Substitutions in a minibinder against a clan AA aspartic protease

The target is a clan AA aspartic protease from Flavobacteriales.

Target sequence: MSITLNKFLKESGYFTVKLNFLKTKHYSLRAEINGISGKFILDTGASNSCICTSLENKFNVITTNNVEKASSATSEISNTKISENNTIQIGKWKNKIHIISFDMSHINQTLGEKEIELVDGIIGADILKKSKAILDYKSNKLYLKIKI

Starting minibinder: MKPRPPTEEEEEQLKELLKKMIDSDKIIIIGPGVVSFEEFLKNIKEKDGIIEIIGDLDSFLTKEEE

Predicted complex (target, then binder):
Amino acid sequence: MSITLNKFLKESGYFTVKLNFLKTKHYSLRAEINGISGKFILDTGASNSCICTSLENKFNVITTNNVEKASSATSEISNTKISENNTIQIGKWKNKIHIISFDMSHINQTLGEKEIELVDGIIGADILKKSKAILDYKSNKLYLKIKI
Amino acid sequence: MKPRPPTEEEEEQLKELLKKMIDSDKIIIIGPGVVSFEEFLKNIKEKDGIIEIIGDLDSFLTKEEE
């Protein structure tokens, strides 16, 4: 009886996404938000997935009019906006998520100064938990569950 | 030295363990390293909704010969 991890996970409703290992020792991947492709850093330490505020129009991200609730939730974090009912797709995995929009220009300026590829946002624990993700840092793979 | 291949019982134990971890709603991280199946079991760690394991799981699932 012989079965690979990939085959075992596929039988459990998973599929595989290749991760890119960056010079900063971070992992990145491509994902679509509202049908628009972008480059994202994978960060298990980030509670929420986010995009750069300057890219809201690119990704067709529309912030809600619940600014009072968002400012109560974001009074600790300036320039943060919340957008609901966005579609994210990572390979075959597709779902609706909340997206945090905040100013990441300083992060990308730092990456550019170090000649590191710029990113459009961060995929955090919210997406990783919702997809029941398995991060395989040995093989640079991300496994995402597309079945209930 | 190289870890021995797992037995059929150990392979079934691994499959059941993976299923439980998958059903746990936790993030699973597989770190680099080559360890025996016994060492793999001893090194499973859970903290803050993340299950960390170490090992080449493909070597446990694909290396039985007979």

All structures and effects here are computed, not measured, with each outcome drawn from a comparison of predicted interfaces.

What happens when the starting binder, our first template, receives arginine in place of Ile22, isoleucine in place of Lys26 and methionine in place of Ile30? Predicted binding is much weaker, with no reliable placement on the target. In the template, Ile22 rests against the target's Leu9 and Tyr14, while Ile30 sits on a strand paired with the target's own. A charge in the greasy spot at 22 may be costly, but the three effects cannot be separated.

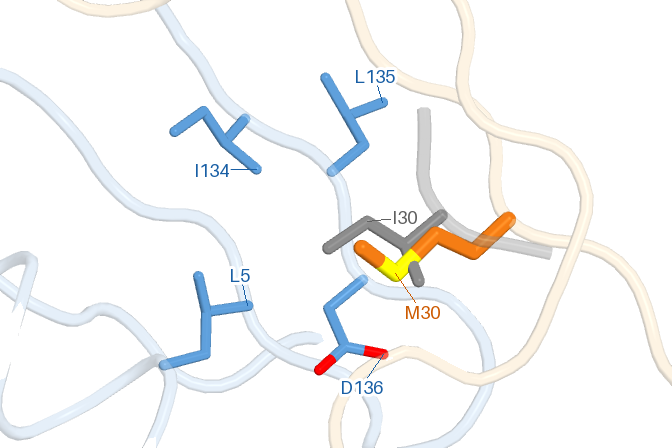
Methionine (orange) in place of Ile30 (gray), with target residues Leu5, Ile134, Leu135 and Asp136 in blue. Here and below, any dashes link polar atoms that lie close in one sampled model; the text goes by what most predictions agree on, which may be fewer bonds.

How does the binder fare with asparagine in place of Ile30, aspartate in place of Pro32 and leucine in place of Thr62? It is predicted to bind far more weakly, and its position becomes uncertain. Ile30 normally covers the target's Ile134 and Asp136, and loop residue Thr62 touches target Ile3 and Thr4. Polar asparagine is plausibly a poor partner for Ile134, though the other substitutions may contribute.

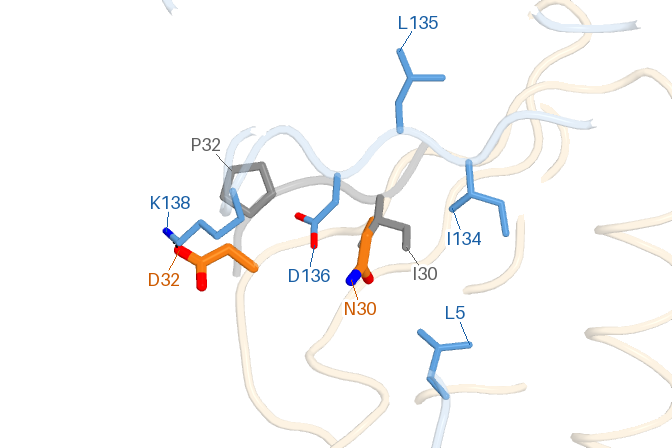
Asparagine at binder position 30 and aspartate at 32, with target Ile134, Asp136 and Lys138.

What about methionine in place of Ile22 and phenylalanine in place of Lys26? Again predicted binding is much weaker, and no trustworthy complex emerges. Methionine keeps helix position 22 hydrophobic, and the loop's Lys26 only grazes target Ala133, so the old contacts do not explain the result.

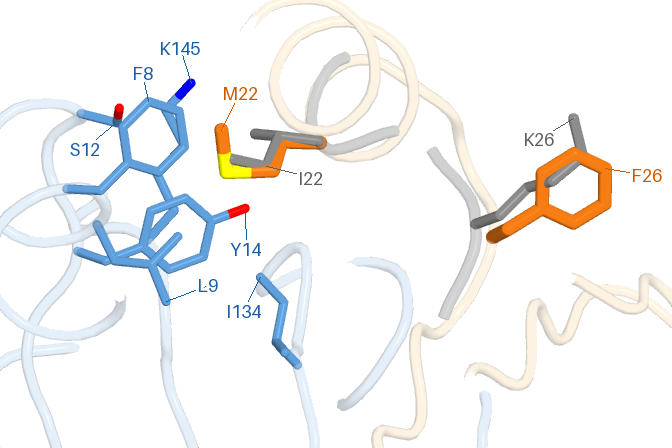
Methionine at binder position 22 and phenylalanine at 26, with target Phe8, Leu9 and Tyr14.

Suppose methionine in place of Ile22 comes with glutamine in place of Leu18? This candidate is predicted to bind far more weakly and cannot be docked with confidence. Leu18, on the binder's first helix, lies against the target's Phe8, where a polar amide probably makes a poor replacement. The starting design remains the template.

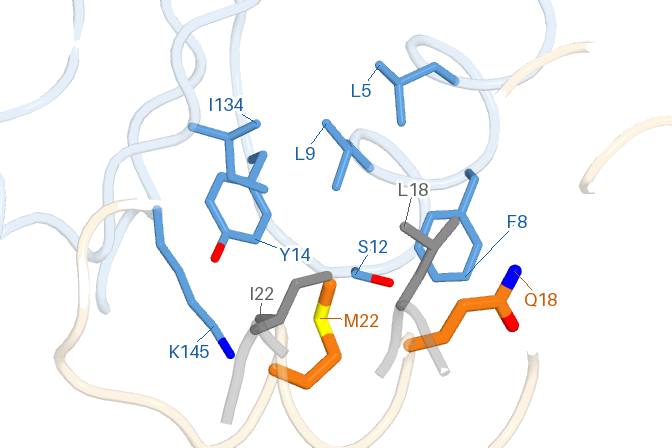
Methionine at binder position 22 and glutamine at 18, with target Leu5, Phe8, Leu9 and Tyr14.

What follows from isoleucine in place of Lys15 and arginine in place of Gly31? Predicted binding is stronger, and this candidate becomes the template. On the first helix, Ile15 only brushes target Ile3 and Phe8, whereas lysine leaned on Phe8. On the strand, Arg31 supplies a side chain that lies against target Tyr137, which the binder's Pro32 now touches too. Covering that ring may outweigh a few hydrophobic contacts lost elsewhere, although neither substitution is tested alone.

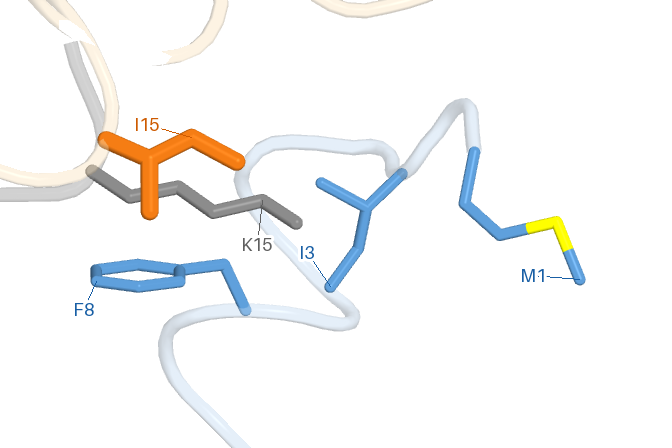
Isoleucine in place of the binder's Lys15, with target Met1, Ile3 and Phe8.

How does the template respond to valine in place of Ile27, glycine in place of Ile29 and threonine in place of Lys63? The candidate is predicted to bind more weakly. Val27 keeps target Leu128 and Lys129 and adds Ala133, but Gly29 largely gives up Tyr137, and Thr63 leaves Ser2. Glycine is a likely culprit, since it removes a packing side chain and tends to loosen a strand.

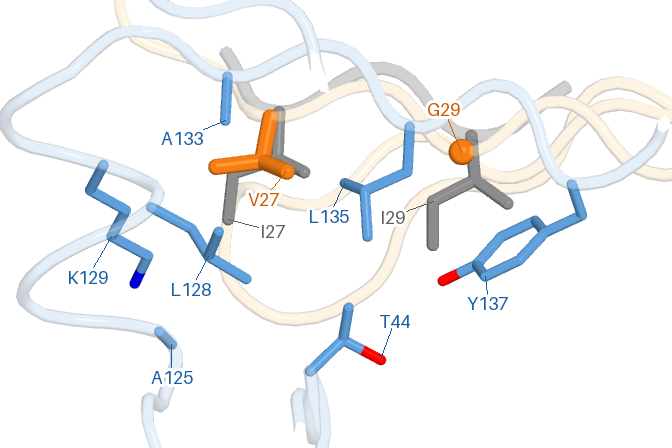
Valine at binder position 27 and glycine at 29, with target Leu128, Lys129, Ala133 and Tyr137.

What is the effect of arginine in place of Lys19 and leucine in place of Phe60? Predicted binding is essentially unchanged, so the template stays. Both long, basic side chains at 19 lie against the target's Phe8, and neither residue at helix position 60 holds a lasting contact with the target.

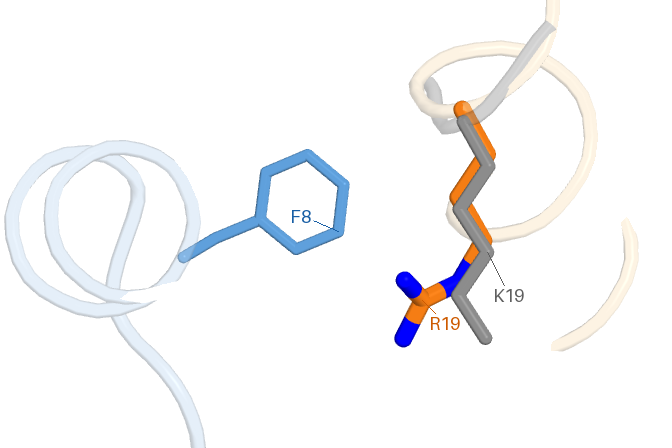
Arginine in place of the binder's Lys19, with target Phe8.

And threonine in place of Ile28, with serine in place of Asp58? Predicted binding is weaker. Thr28 preserves the strand's backbone hydrogen bonds to target Ala133 and Leu135 and still touches Ile134, though with a more polar side chain. Ser58, on the third helix, loses aspartate's hydrogen bond to the backbone of target Leu5 and its contact with Thr4. Serine may be too short for that job.

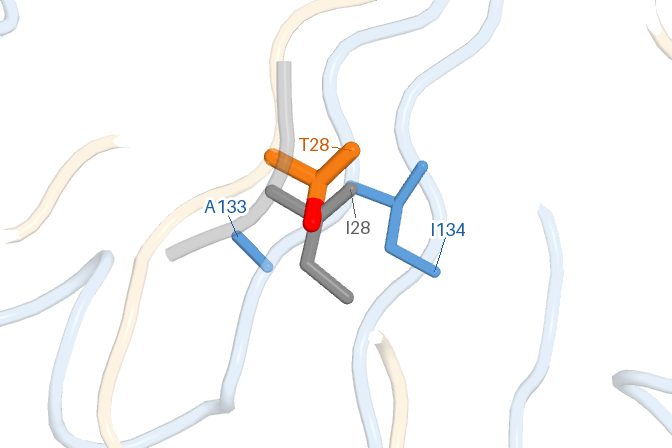
Threonine in place of the binder's Ile28, with target Ala133 and Ile134.

What comes of glutamate in place of Asp25 and arginine in place of Lys26, both in a binder loop? Predicted binding stays about level, and neither is kept. Glu25 gives up the salt bridge to target Lys132 and merely skims Lys129, while Arg26, like the lysine, hardly meets the target. That salt bridge therefore seems dispensable here.

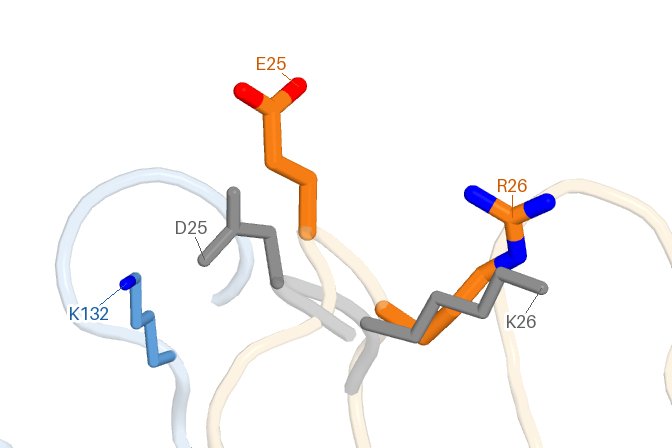
Glutamate at binder position 25 and arginine at 26, with target Lys132.

Where do alanine in place of Ile30, glutamate in place of Asp56 and phenylalanine in place of Leu61 lead? The binder is predicted to bind much more weakly. Ala30 retains backbone hydrogen bonds to target Leu135 and Tyr137 but no longer covers Ile134 and Asp136. Glu56 keeps the salt bridge to target Lys138. Phe61 spreads from target Ile3 onto Thr4, Leu5 and Phe8, while the binder's Asp58 loses its hydrogen bond. Strand pairing may be insufficient without side-chain packing, though the shift around the third helix could also matter.

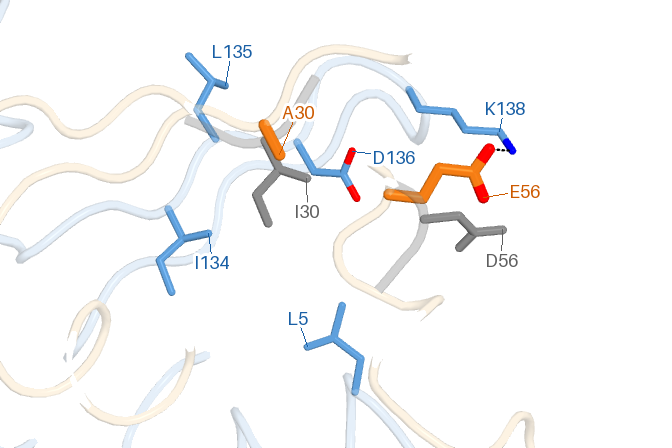
Alanine at binder position 30 and glutamate at 56, with target Ile134, Asp136 and Lys138.

What do tyrosine in place of Ile15 and tryptophan in place of Asp25 do? They make predicted binding weaker. Tyr15 sits more fully against target Ile3 and Phe8, and Trp25 trades the salt bridge with target Lys132 for plain packing. Elsewhere, the binder's Asp58 and Lys63 slip off target Thr4 and Ser2. The bulky rings may disturb the fit, but the contacts give no clear cause.

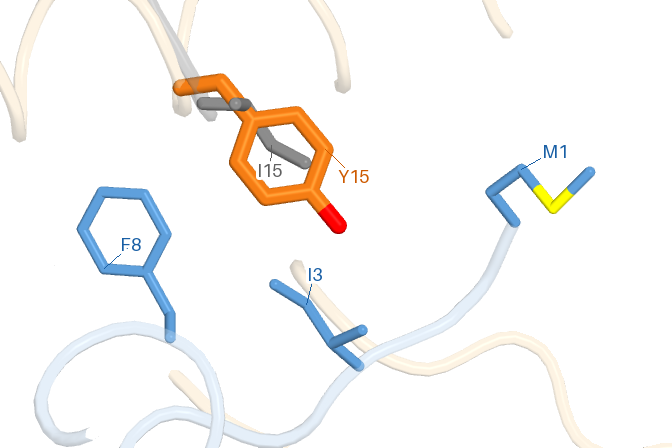
Tyrosine in place of the binder's Ile15, with target Met1, Ile3 and Phe8.

How about methionine in place of Ile22 with proline in place of Ile27? There is little change in predicted binding, and the template stands. Met22 adds target Leu9 to Phe8 and Tyr14, and Pro27 adds Ala133 to Leu128 and Lys129. Farther along, the binder's Ile30 loses target Asp136 and Pro32 loses Tyr137, so gains and losses may cancel.

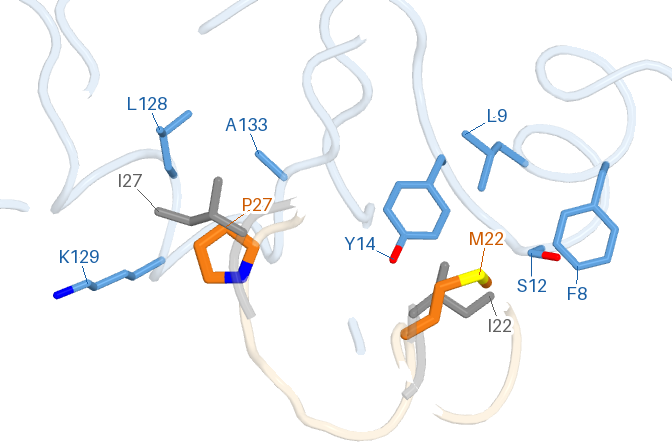
Methionine at binder position 22 and proline at 27, with target Phe8, Leu9, Tyr14 and Leu128.

What results from lysine in place of Pro5, leucine in place of Ile53 and asparagine in place of Thr62? The candidate is predicted to bind more tightly, and all three pass into the template. Positions 5 and 53 have no persistent target contact before or after, and Asn62, like threonine, only grazes the start of the target chain. The binder's Ile27 regains target Ala125, but the contacts otherwise leave the improvement unexplained.

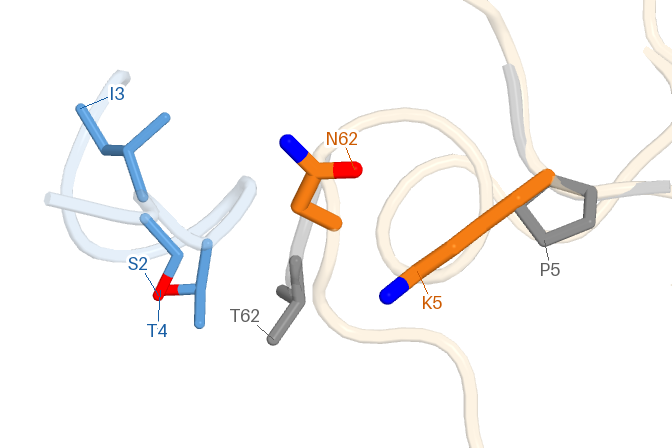
Asparagine at binder position 62 and lysine at 5, with target Ser2, Ile3 and Thr4.

What happens with valine in place of Ile50 and phenylalanine in place of Leu61? Predicted binding is about the same, and neither is adopted. Strand position 50 stays at the fringe of target Thr44. Phe61 keeps target Ile3 but exchanges Leu5 for Thr4, so the ring seems to relocate packing without improving it.

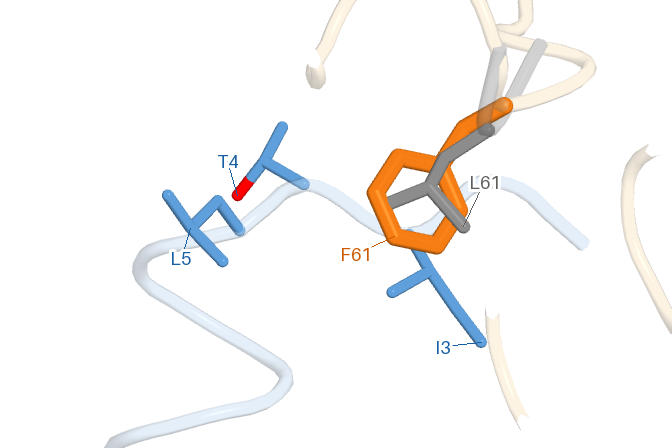
Phenylalanine in place of the binder's Leu61, with target Ile3, Thr4 and Leu5.

How does the binder take valine in place of Leu18 and isoleucine in place of Leu61? Predicted binding is much weaker. Val18 still touches target Phe8, while Ile61 keeps Ile3 and loses Leu5. Both new residues branch next to the backbone, which suits helices less well than leucine does, and valine is also shorter. Poorer helix geometry and thinner packing could both contribute.

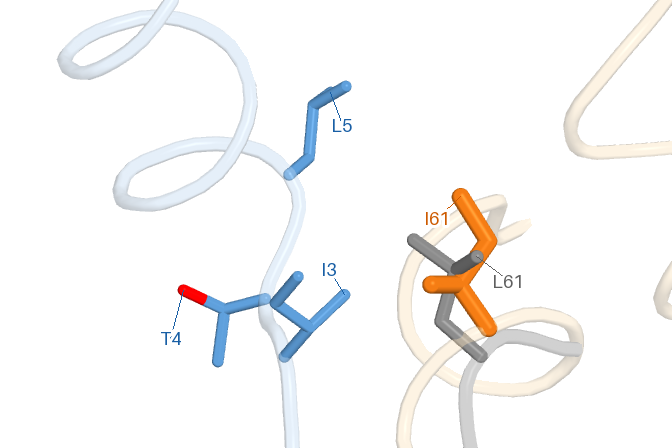
Isoleucine in place of the binder's Leu61, with target Ile3, Thr4 and Leu5.

What of phenylalanine in place of Leu14 alongside methionine in place of Ile22? This pair is predicted to bind more tightly and is carried forward. Position 14 stays clear of the target, while flexible Met22 reaches target Leu9 as well as Phe8 and Tyr14. The binder's Ile15 also settles onto Phe8, and Ser24 gains a backbone hydrogen bond with target Lys132. Methionine brought no net gain with its earlier partners, so any benefit seems to depend on context.

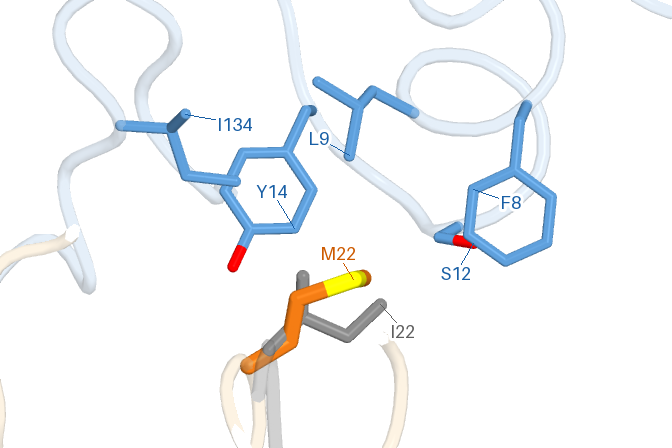
Methionine in place of the binder's Ile22, with target Phe8, Leu9 and Tyr14.

What changes with phenylalanine in place of Leu18 and arginine in place of Lys19? Predicted binding is stronger, and both are kept. Leucine touched only target Phe8, whereas Phe18 spans Leu5, Phe8 and Leu9. Arg19 rests on Phe8 as lysine did, and the binder's Asp25 regains its salt bridge with target Lys132. Since Arg19 was part of a neutral candidate earlier, the larger ring filling this hydrophobic patch is the likelier cause.

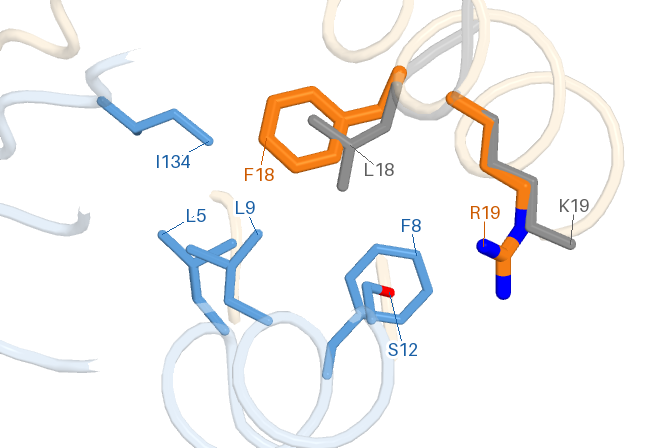
Phenylalanine at binder position 18 and arginine at 19, with target Leu5, Phe8 and Leu9.

That candidate is the best overall, with a confidently modelled interface and predicted binding far stronger than at the start.

Final minibinder: MKPRKPTEEEEEQFIELFRKMMDSDKIIIIRPGVVSFEEFLKNIKEKDGIIELIGDLDSFLNKEEE

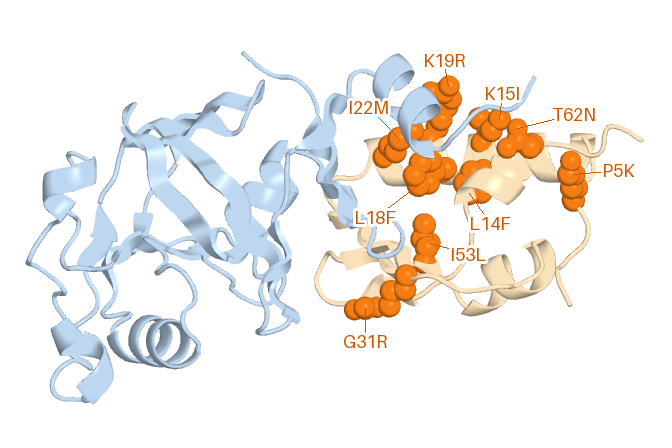
The whole final complex, with the target pale blue, the binder pale orange and side chains that differ from the start as orange spheres.

The predictions favor a binder that covers the target's helix at Leu5, Phe8 and Leu9 with hydrophobic side chains: phenylalanine at binder position 18, isoleucine at 15, methionine at 22 and leucines at 57 and 61. They also favor a strand paired with target residues 133 to 137, carrying isoleucines from 27 to 30 and followed by Arg31 and Pro32 against target Tyr137. At the edges, the binder's Asp58 hydrogen bonds to the backbone of target Leu5, while Asp25 and Asp56 meet target Lys132 and Lys138, although the first of these salt bridges appears optional.

Because substitutions came in groups, the cautions are inferences. The predictions argue against polar or smaller residues at binder position 18, arginine at 22, glycine at 29, replacing Ile30, shortening Asp58, and pairing valine at 18 with isoleucine at 61. Extra bulk looks most useful at 18, where it reaches more of the target's hydrophobic surface.